# Mutations in an antibody Fv against a Flavobacterium glycosyltransferase 2-like domain-containing protein

Target (residues unprefixed): MLAIIIPYYKLTFFEATLQSLAAQTCQDFKVYIGDDASPENPAMLLEKYKGKFDFVYHRFATNLGGTSLTKQWERCITLSGNEEWLMILGDDDVLGRM

Starting Fv (heavy chain H:, light chain L:, each numbered sequentially): VH: QVQLVESGGGLVKPGGSLRLSCVSSGFTFSIFAMSWVRQAPGGGLEWVANIELDDNYKYYVDSVKGRFTSSRDNTKNSLFLQLNSLRAEDTGIYYCTRDGYGFDNWGQGTLVTVSS VL: DVVLTQSPLSLPVILGQPASISCRSSQSFLSSIDSGSLNWFQQRPGQSPRRLIYKLSDRASGVPERFSGSGSGTDFTLEISRVEAEDVGIYYCMQTLNAPYTFGQGTKVEIK

A model of the two together, with the target as the first chain:
Amino acid sequence: MLAIIIPYYKLTFFEATLQSLAAQTCQDFKVYIGDDASPENPAMLLEKYKGKFDFVYHRFATNLGGTSLTKQWERCITLSGNEEWLMILGDDDVLGRM
Amino acid sequence: QVQLVESGGGLVKPGGSLRLSCVSSGFTFSIFAMSWVRQAPGGGLEWVANIELDDNYKYYVDSVKGRFTSSRDNTKNSLFLQLNSLRAEDTGIYYCTRDGYGFDNWGQGTLVTVSS
Amino acid sequence: DVVLTQSPLSLPVILGQPASISCRSSQSFLSSIDSGSLNWFQQRPGQSPRRLIYKLSDRASGVPERFSGSGSGTDFTLEISRVEAEDVGIYYCMQTLNAPYTFGQGTKVEIK
Repeated sequence: MLAIIIPYYKLTFFEATLQSLAAQTCQDFKVYIGDDASPENPAMLLEKYKGKFDFVYHRFATNLGGTSLTKQWERCITLSGNEEWLMILGDDDVLGRM
Repeated sequence: QVQLVESGGGLVKPGGSLRLSCVSSGFTFSIFAMSWVRQAPGGGLEWVANIELDDNYKYYVDSVKGRFTSSRDNTKNSLFLQLNSLRAEDTGIYYCTRDGYGFDNWGQGTLVTVSS
Repeated sequence: DVVLTQSPLSLPVILGQPASISCRSSQSFLSSIDSGSLNWFQQRPGQSPRRLIYKLSDRASGVPERFSGSGSGTDFTLEISRVEAEDVGIYYCMQTLNAPYTFGQGTKVEIK
């Protein structure tokens, strides 16, 4: 089981990221979306992908990524469960066919 | 197992100061945001302060801004809250909490009483 | 600030019967994703609060199946399917939709 950690801040390219996850024919993964206190709430976009793949979403109270992207990644990792593997996928990255 | 243990509460006169401590164990402290939540006499809960993974990113409710300072020492798995210029309305039980999808673990609390 | 209003504030219950606690928000949770920002805490007499339900409906570790959370928009509910004596205490809803995180005023559950 793979945990895919998405540190989220910007909507601009995020739908392409979500589309690439939904397009996977093997979905042995769970997605964890950590919102870096973005002024751009992704909830309506994420609603469109409910049921397309397994994901959870959490909005943090304060922005970290503006000065420490690594710390934003670290706290997003704490959202994941007991998956054997994890990877970071940016909110502007796409996942190729697996 | 996750443990959070608060200390440093006590009786103090208005205008006085206290320093609260929270020692943690059973998790990687340095990658979790931490909070202080207080409970007034009569039961109400209020999120008072938040500190992200280091001392650079902090939140305080308006009623304590400029009077309370949160800090952490990741090498000692410790969270601190400096309470200055205390007022009667600051009386309550102060809980150290770990932030995961909200306050996922709580200490036993430490009592702060501000009275003349 | 998001204001959470619980009802009832006092809830006498009968052992073995269902019980229900309402939490109403001053701001709408516009999507099902936003609704995952609603949580429930239990405080037994003489104890600190503990997390009961998070992400709207997920039970925290060690929480029995008789507890369930649901809701959307402005209206959220904690249900206890069959009340047990250990369920006595105060229940709080709490939101992480917007900072500052805020709590409802609490619902005191007592055996009648």

All structures and outcomes below are computed predictions that have not been verified by experiment.

## Trial 1: H:Gly100 to Leu and L:Ser37 to Leu

The variant with H:Gly100 to Leu and L:Ser37 to Leu was predicted to bind better and became the template. Neither original residue had a steady target contact. H:Leu100 (CDR-H3) reached the target's helical Thr78 and Leu79, while L:Leu37 (CDR-L1) lay against strand residues Tyr57, His58 and Arg59. Both probably buried previously unused surface, although their contributions were not separated.

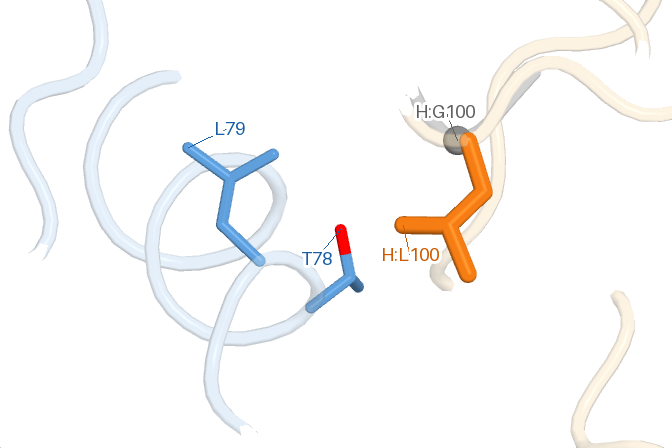
H:Gly100 to Leu near Thr78 and Leu79, with the old side chain gray, the new one orange and target residues blue. Here and below, any dashes link polar atoms that lie close in one sampled model; the text counts only contacts that most of the models share.

## Trial 2: H:Tyr57 to Asn

Our model estimated that H:Tyr57 to Asn boosted binding, and this variant became the template. In CDR-H2, asparagine kept tyrosine's contact with Leu64 and hydrogen bond to Thr67, but no longer packed against Thr67. A compact polar residue may suit this target loop, though the contacts alone did not explain the gain.

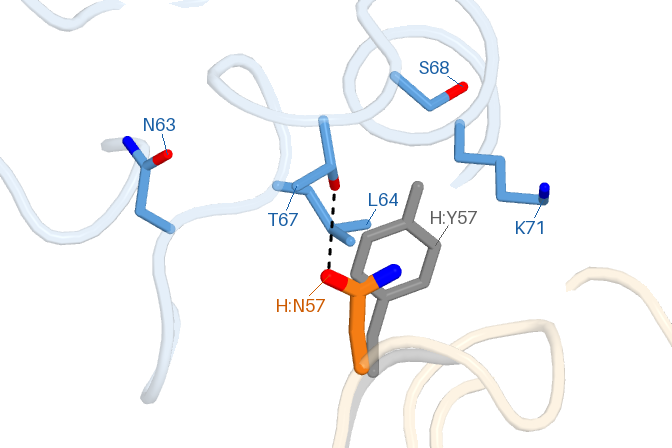
H:Tyr57 to Asn near Leu64 and Thr67.

## Trial 3: H:Tyr101 to Leu and L:Ser31 to Phe

Owing to H:Tyr101 to Leu and L:Ser31 to Phe, the modelled complex weakened sharply, and the template was kept. H:Leu101 (CDR-H3) still met His58 and Leu79, but lost tyrosine's Val56 contact and hydrogen bond to the Leu79 backbone. L:Phe31 (CDR-L1) exchanged Glu47 for Met44 and lost serine's bond to the Ala43 backbone. Either missing hydroxyl could have mattered.

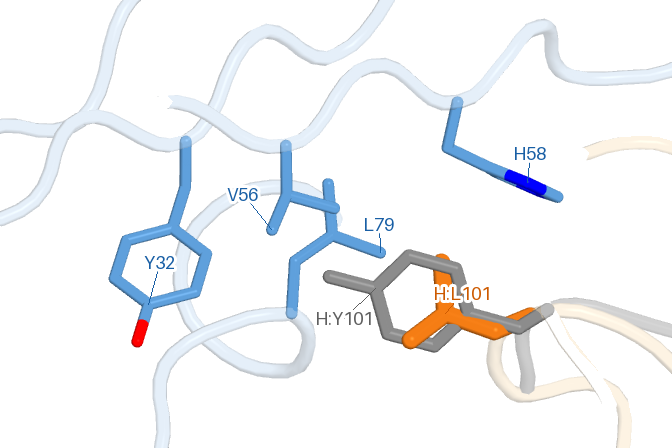
H:Tyr101 to Leu near Val56, His58 and Leu79.

## Trial 4: L:Leu30 to Gln and L:Lys55 to Phe

Under L:Leu30 to Gln and L:Lys55 to Phe, predicted affinity fell steeply, so neither was adopted. Leucine in CDR-L1 had rested against Asn41, whereas glutamine only grazed Met44. L:Phe55 (CDR-L2) preserved lysine's Val56 contact. Neighboring CDR-L1 contacts with Ala43 and Glu47 also disappeared, suggesting a disturbed loop.

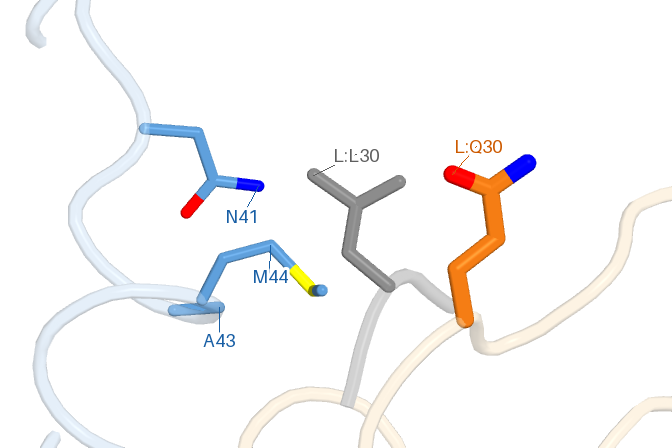
L:Leu30 to Gln near Asn41, Ala43 and Met44.

## Trial 5: H:Tyr101 to Leu

With H:Tyr101 to Leu alone, the binder was expected to bind far less tightly, and the template stood. The Val56 contact and Leu79 hydrogen bond vanished again, so this mutation could account for trial 3 without L:Phe31. Tyrosine's ring and hydroxyl apparently bridged the target's strand and helix in a way leucine could not.

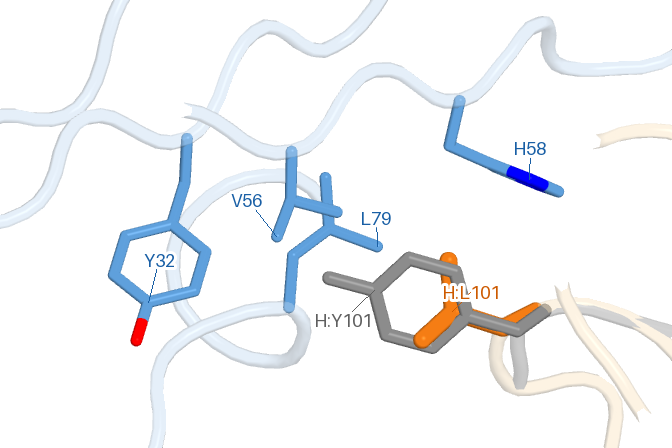
H:Tyr101 to Leu near Tyr32, Val56, His58 and Leu79.

## Trial 6: H:Ile31 to Leu and L:Asn98 to His

When H:Ile31 to Leu and L:Asn98 to His were present, the binder's predicted hold loosened greatly, and both were discarded. H:Leu31 (CDR-H1) touched Glu74 instead of Thr78. L:His98 (CDR-L3) lost asparagine's hydrogen bond to Arg59 and found no lasting partner. Either change may have been responsible.

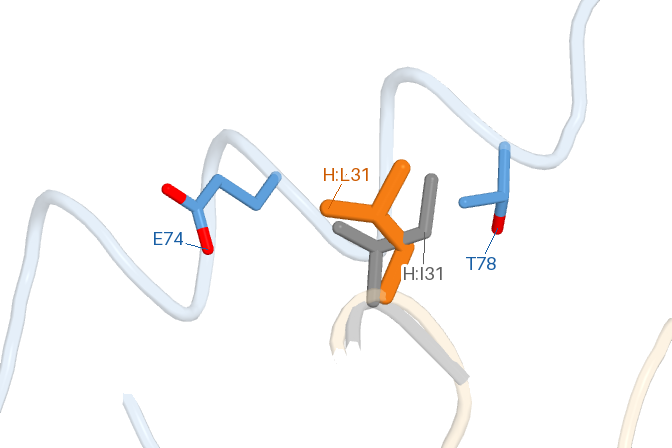
H:Ile31 to Leu near Glu74 and Thr78.

## Trial 7: H:Phe32 to Thr

The H:Phe32 to Thr variant was predicted to bind much worse and was dropped. The CDR-H1 ring had leaned on Thr78, which threonine scarcely reached, and L:Leu37 lost His58 and Arg59. A bulky residue here probably helped seat the wider interface.

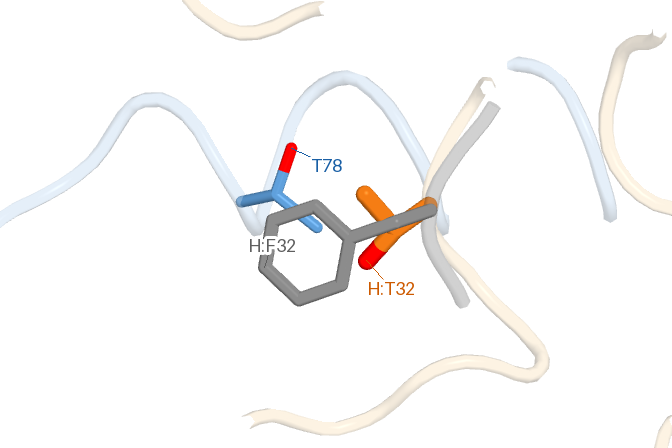
H:Phe32 to Thr near Thr78.

## Trial 8: L:Ser31 to Thr

Our model estimated that L:Ser31 to Thr left binding about the same, and the template kept serine. Threonine preserved the Ala43 backbone hydrogen bond and the packing against Ala43 and Glu47, adding Met44. The shared hydroxyl seemed more relevant than the extra methyl group.

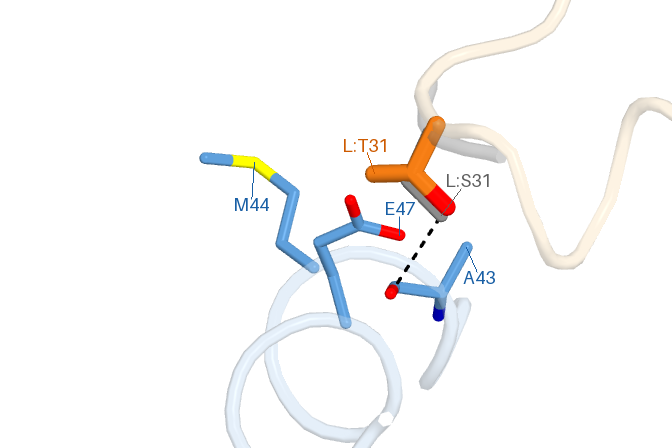
L:Ser31 to Thr near Ala43, Met44 and Glu47.

## Trial 9: H:Tyr101 to Val

Owing to H:Tyr101 to Val, the modelled complex became much weaker, and tyrosine was retained. Valine only brushed His58 and Leu79, with neither the Val56 contact nor the backbone hydrogen bond. As with leucine, hydrophobicity seemed a poor substitute for tyrosine's reach and hydroxyl.

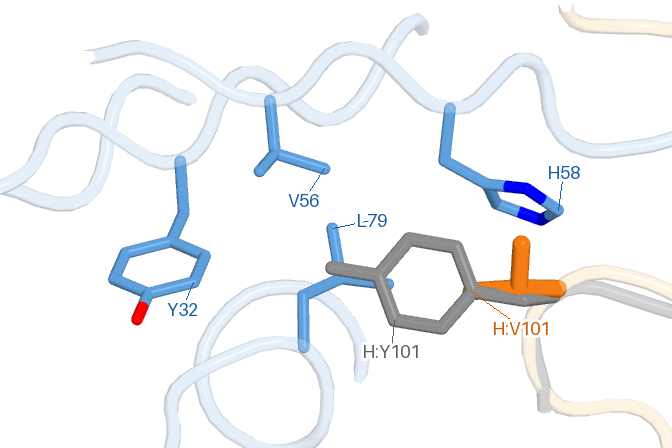
H:Tyr101 to Val near Val56, His58 and Leu79.

## Trial 10: L:Leu37 to Ile

Under L:Leu37 to Ile, predicted affinity went down, leaving the template unchanged. Isoleucine sustained none of leucine's contacts with Tyr57, His58 and Arg59. Because the two are isomers, shape was the likely cause: branching nearer the backbone may have kept the side chain off the strand.

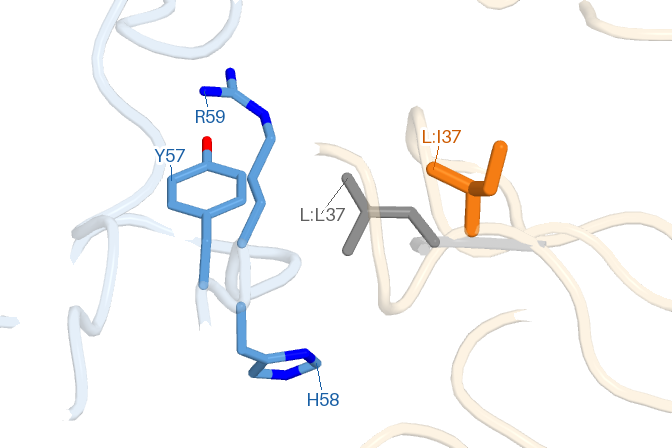
L:Leu37 to Ile near Tyr57, His58 and Arg59.

## Trial 11: H:Gly102 to Ala and L:Ile33 to Leu

With H:Gly102 to Ala and L:Ile33 to Leu, the binder was expected to bind much less tightly, and neither was kept. H:Ala102 (CDR-H3), like glycine, only skimmed His58. L:Leu33 (CDR-L1) retained Ala43, Leu46, Phe55 and Tyr57 but lost Glu47, and nearby contacts with Asn41 and Ala43 lapsed. Either mutation might have altered its loop's shape.

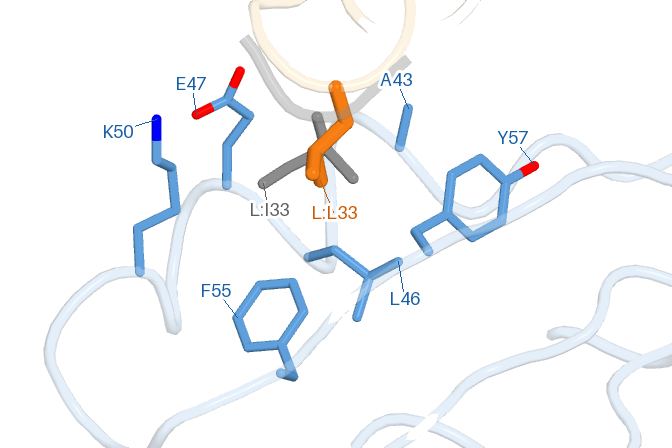
L:Ile33 to Leu near Ala43, Leu46, Glu47, Phe55 and Tyr57.

## Trial 12: H:Tyr101 to Ala and L:Ile33 to Met

Once H:Tyr101 to Ala and L:Ile33 to Met were introduced, the predicted hold loosened drastically, and the template remained. The variant could not be placed reliably on the target, so its contacts were unknown. Removing tyrosine was a plausible cause given the earlier substitutions, but methionine's effect was unresolved.

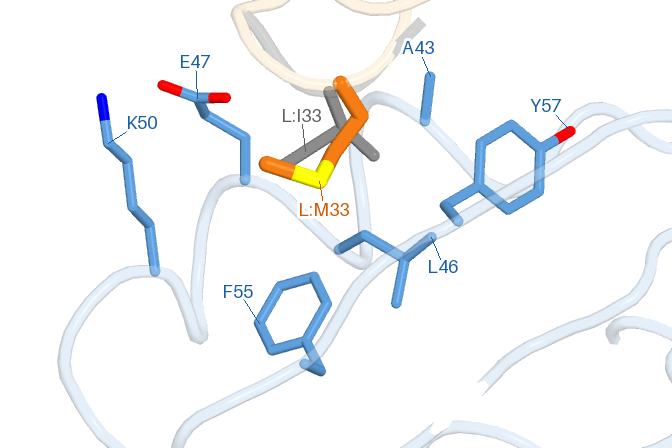
L:Ile33 to Met near Leu46, Phe55 and Tyr57.

## Trial 13: H:Leu53 to Phe and H:Leu100 to Phe

The variant with H:Leu53 to Phe and H:Leu100 to Phe showed no clear predicted gain or loss and was not adopted. H:Phe53 (CDR-H2) added Glu74 to Lys71 and Arg75, while H:Phe100 kept Leu79 but lost Thr78. CDR-H2 hydrogen bonds to Thr62 and Thr67 also disappeared, so gains and losses may have cancelled.

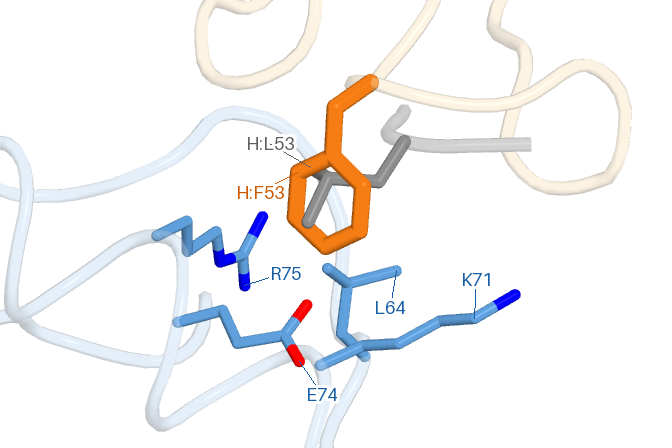
H:Leu53 to Phe near Lys71, Glu74 and Arg75.

## Trial 14: L:Leu37 to Phe and L:Ala99 to Lys

Our model estimated that L:Leu37 to Phe with L:Ala99 to Lys greatly diminished binding, and both were rejected. No dependable binding geometry emerged. Phenylalanine might have crowded the strand, or lysine might have been ill suited to the CDR-L3 contact with Ala61, but both explanations were conjectural.

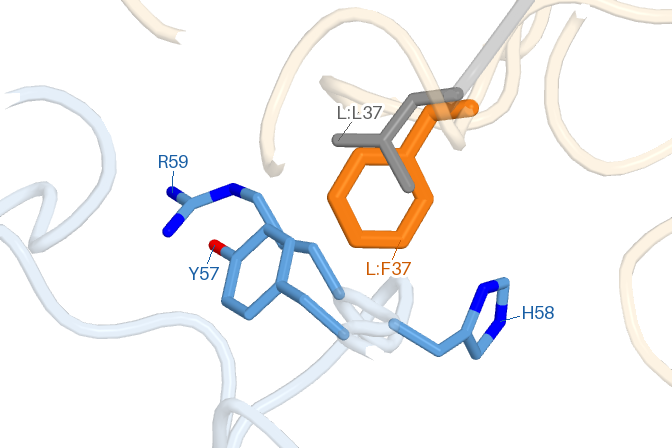
L:Leu37 to Phe, overlaid on the template's pose, near Tyr57, His58 and Arg59.

## Trial 15: L:Lys55 to Leu and L:Tyr101 to Trp

Owing to L:Lys55 to Leu and L:Tyr101 to Trp, the modelled complex weakened, and the template was kept. L:Leu55 still touched Val56. L:Trp101 (CDR-L3) extended its packing from Ala61 to His58 and Phe60, but lost tyrosine's hydrogen bond to the Ala61 backbone. The extra surface may not have repaid that bond or the loss of lysine.

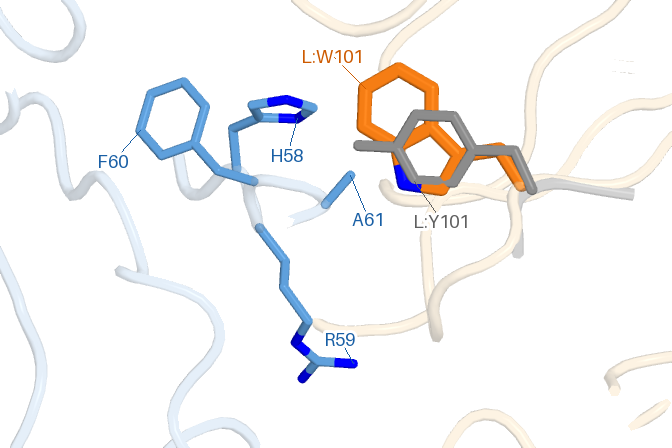
L:Tyr101 to Trp near His58, Phe60 and Ala61.

## Trial 16: L:Ala99 to Leu

Under L:Ala99 to Leu, predicted affinity held roughly steady, and alanine stayed. Leucine met only Ala61, as alanine had, while L:Leu37 lost Tyr57. The position apparently tolerated a larger nonpolar residue without rewarding it.

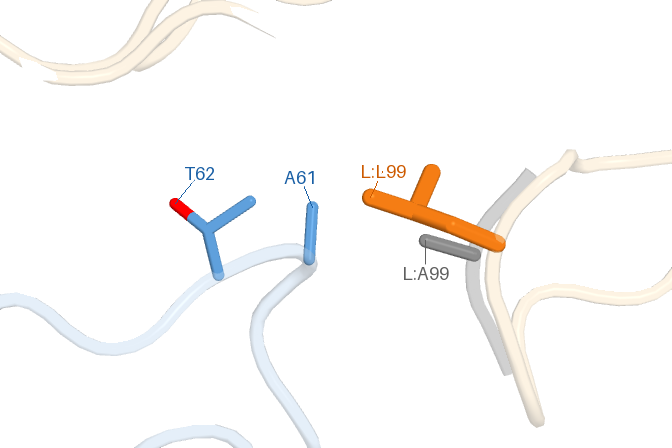
L:Ala99 to Leu near Ala61 and Thr62.

## Trial 17: L:Lys55 to Ala

With L:Lys55 to Ala, the binder was expected to bind far less tightly, and lysine was retained. Alanine lost Val56, and CDR-L1 contacts with Asn41, Glu47 and His58 lapsed. Lysine's long chain probably helped position the light chain, although the Val56 contact had not rescued the double mutants carrying phenylalanine or leucine here.

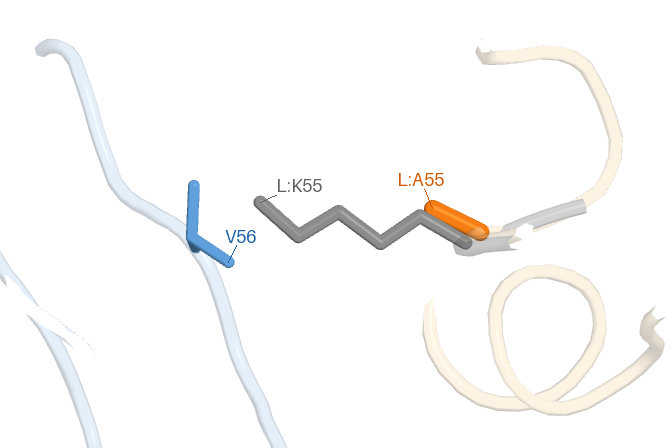
L:Lys55 to Ala near Val56.

## Trial 18: L:Leu30 to Asp and L:Ile33 to Leu

With L:Leu30 to Asp and L:Ile33 to Leu in place, the predicted hold loosened greatly, and neither was carried forward. Aspartate left Asn41 and only just reached Met44, while L:Leu33 again lost Glu47. L:Ser31 also lost its Ala43 hydrogen bond. CDR-L1 seemed sensitive to change, though neither mutation was tested alone.

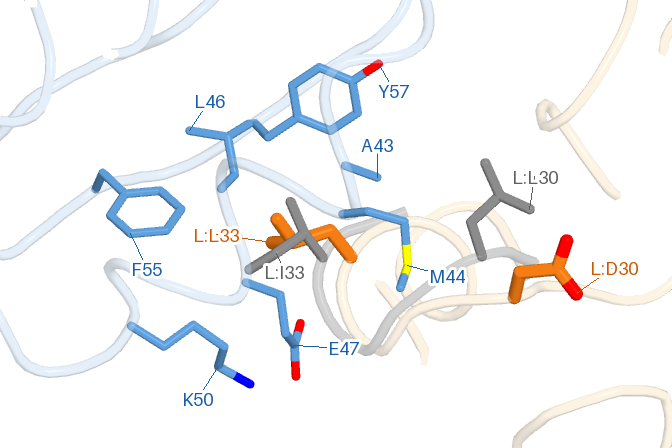
L:Ile33 to Leu and L:Leu30 to Asp near Ala43, Met44, Leu46 and Glu47.

## Final design and target preferences

The best design carried H:Gly100 to Leu, L:Ser37 to Leu and H:Tyr57 to Asn. It was predicted to bind far better than the starting Fv, with moderate confidence in the interface.

Final sequence: VH: QVQLVESGGGLVKPGGSLRLSCVSSGFTFSIFAMSWVRQAPGGGLEWVANIELDDNNKYYVDSVKGRFTSSRDNTKNSLFLQLNSLRAEDTGIYYCTRDLYGFDNWGQGTLVTVSS VL: DVVLTQSPLSLPVILGQPASISCRSSQSFLSSIDSGLLNWFQQRPGQSPRRLIYKLSDRASGVPERFSGSGSGTDFTLEISRVEAEDVGIYYCMQTLNAPYTFGQGTKVEIK

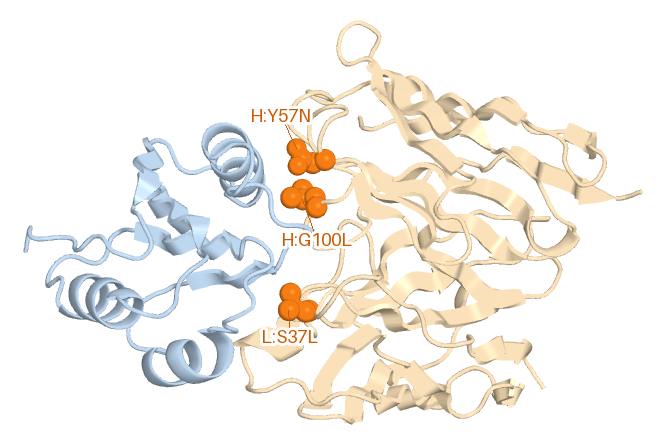
The final complex, with the target pale blue, the binder pale orange and side chains differing from the start as orange spheres.

The predictions favored large side chains against the target's Thr78 and Leu79: H:Phe32, H:Leu100 and especially H:Tyr101, which also reached Val56 and bonded to the Leu79 backbone. Along the strand from Val56 to Arg59, they favored L:Lys55 and the particular shape of L:Leu37. The helix around Ala43 suited a small hydroxyl residue at L:31, with L:Leu30 and L:Ile33 alongside. Compact H:Asn57 suited Leu64 and Thr67.

The model also placed H:Glu52 and H:Asp54 in salt bridges with Arg75 and Lys71, although neither was varied. Hydrogen bonds from L:Asn98 to Arg59 and from L:Tyr101 to the Ala61 backbone appeared worth preserving, on the evidence of paired mutations only. The predictions argued against shrinking H:Phe32, H:Tyr101 or L:Lys55, against isoleucine at L:37, and against adding bulk at the expense of hydrogen bonds.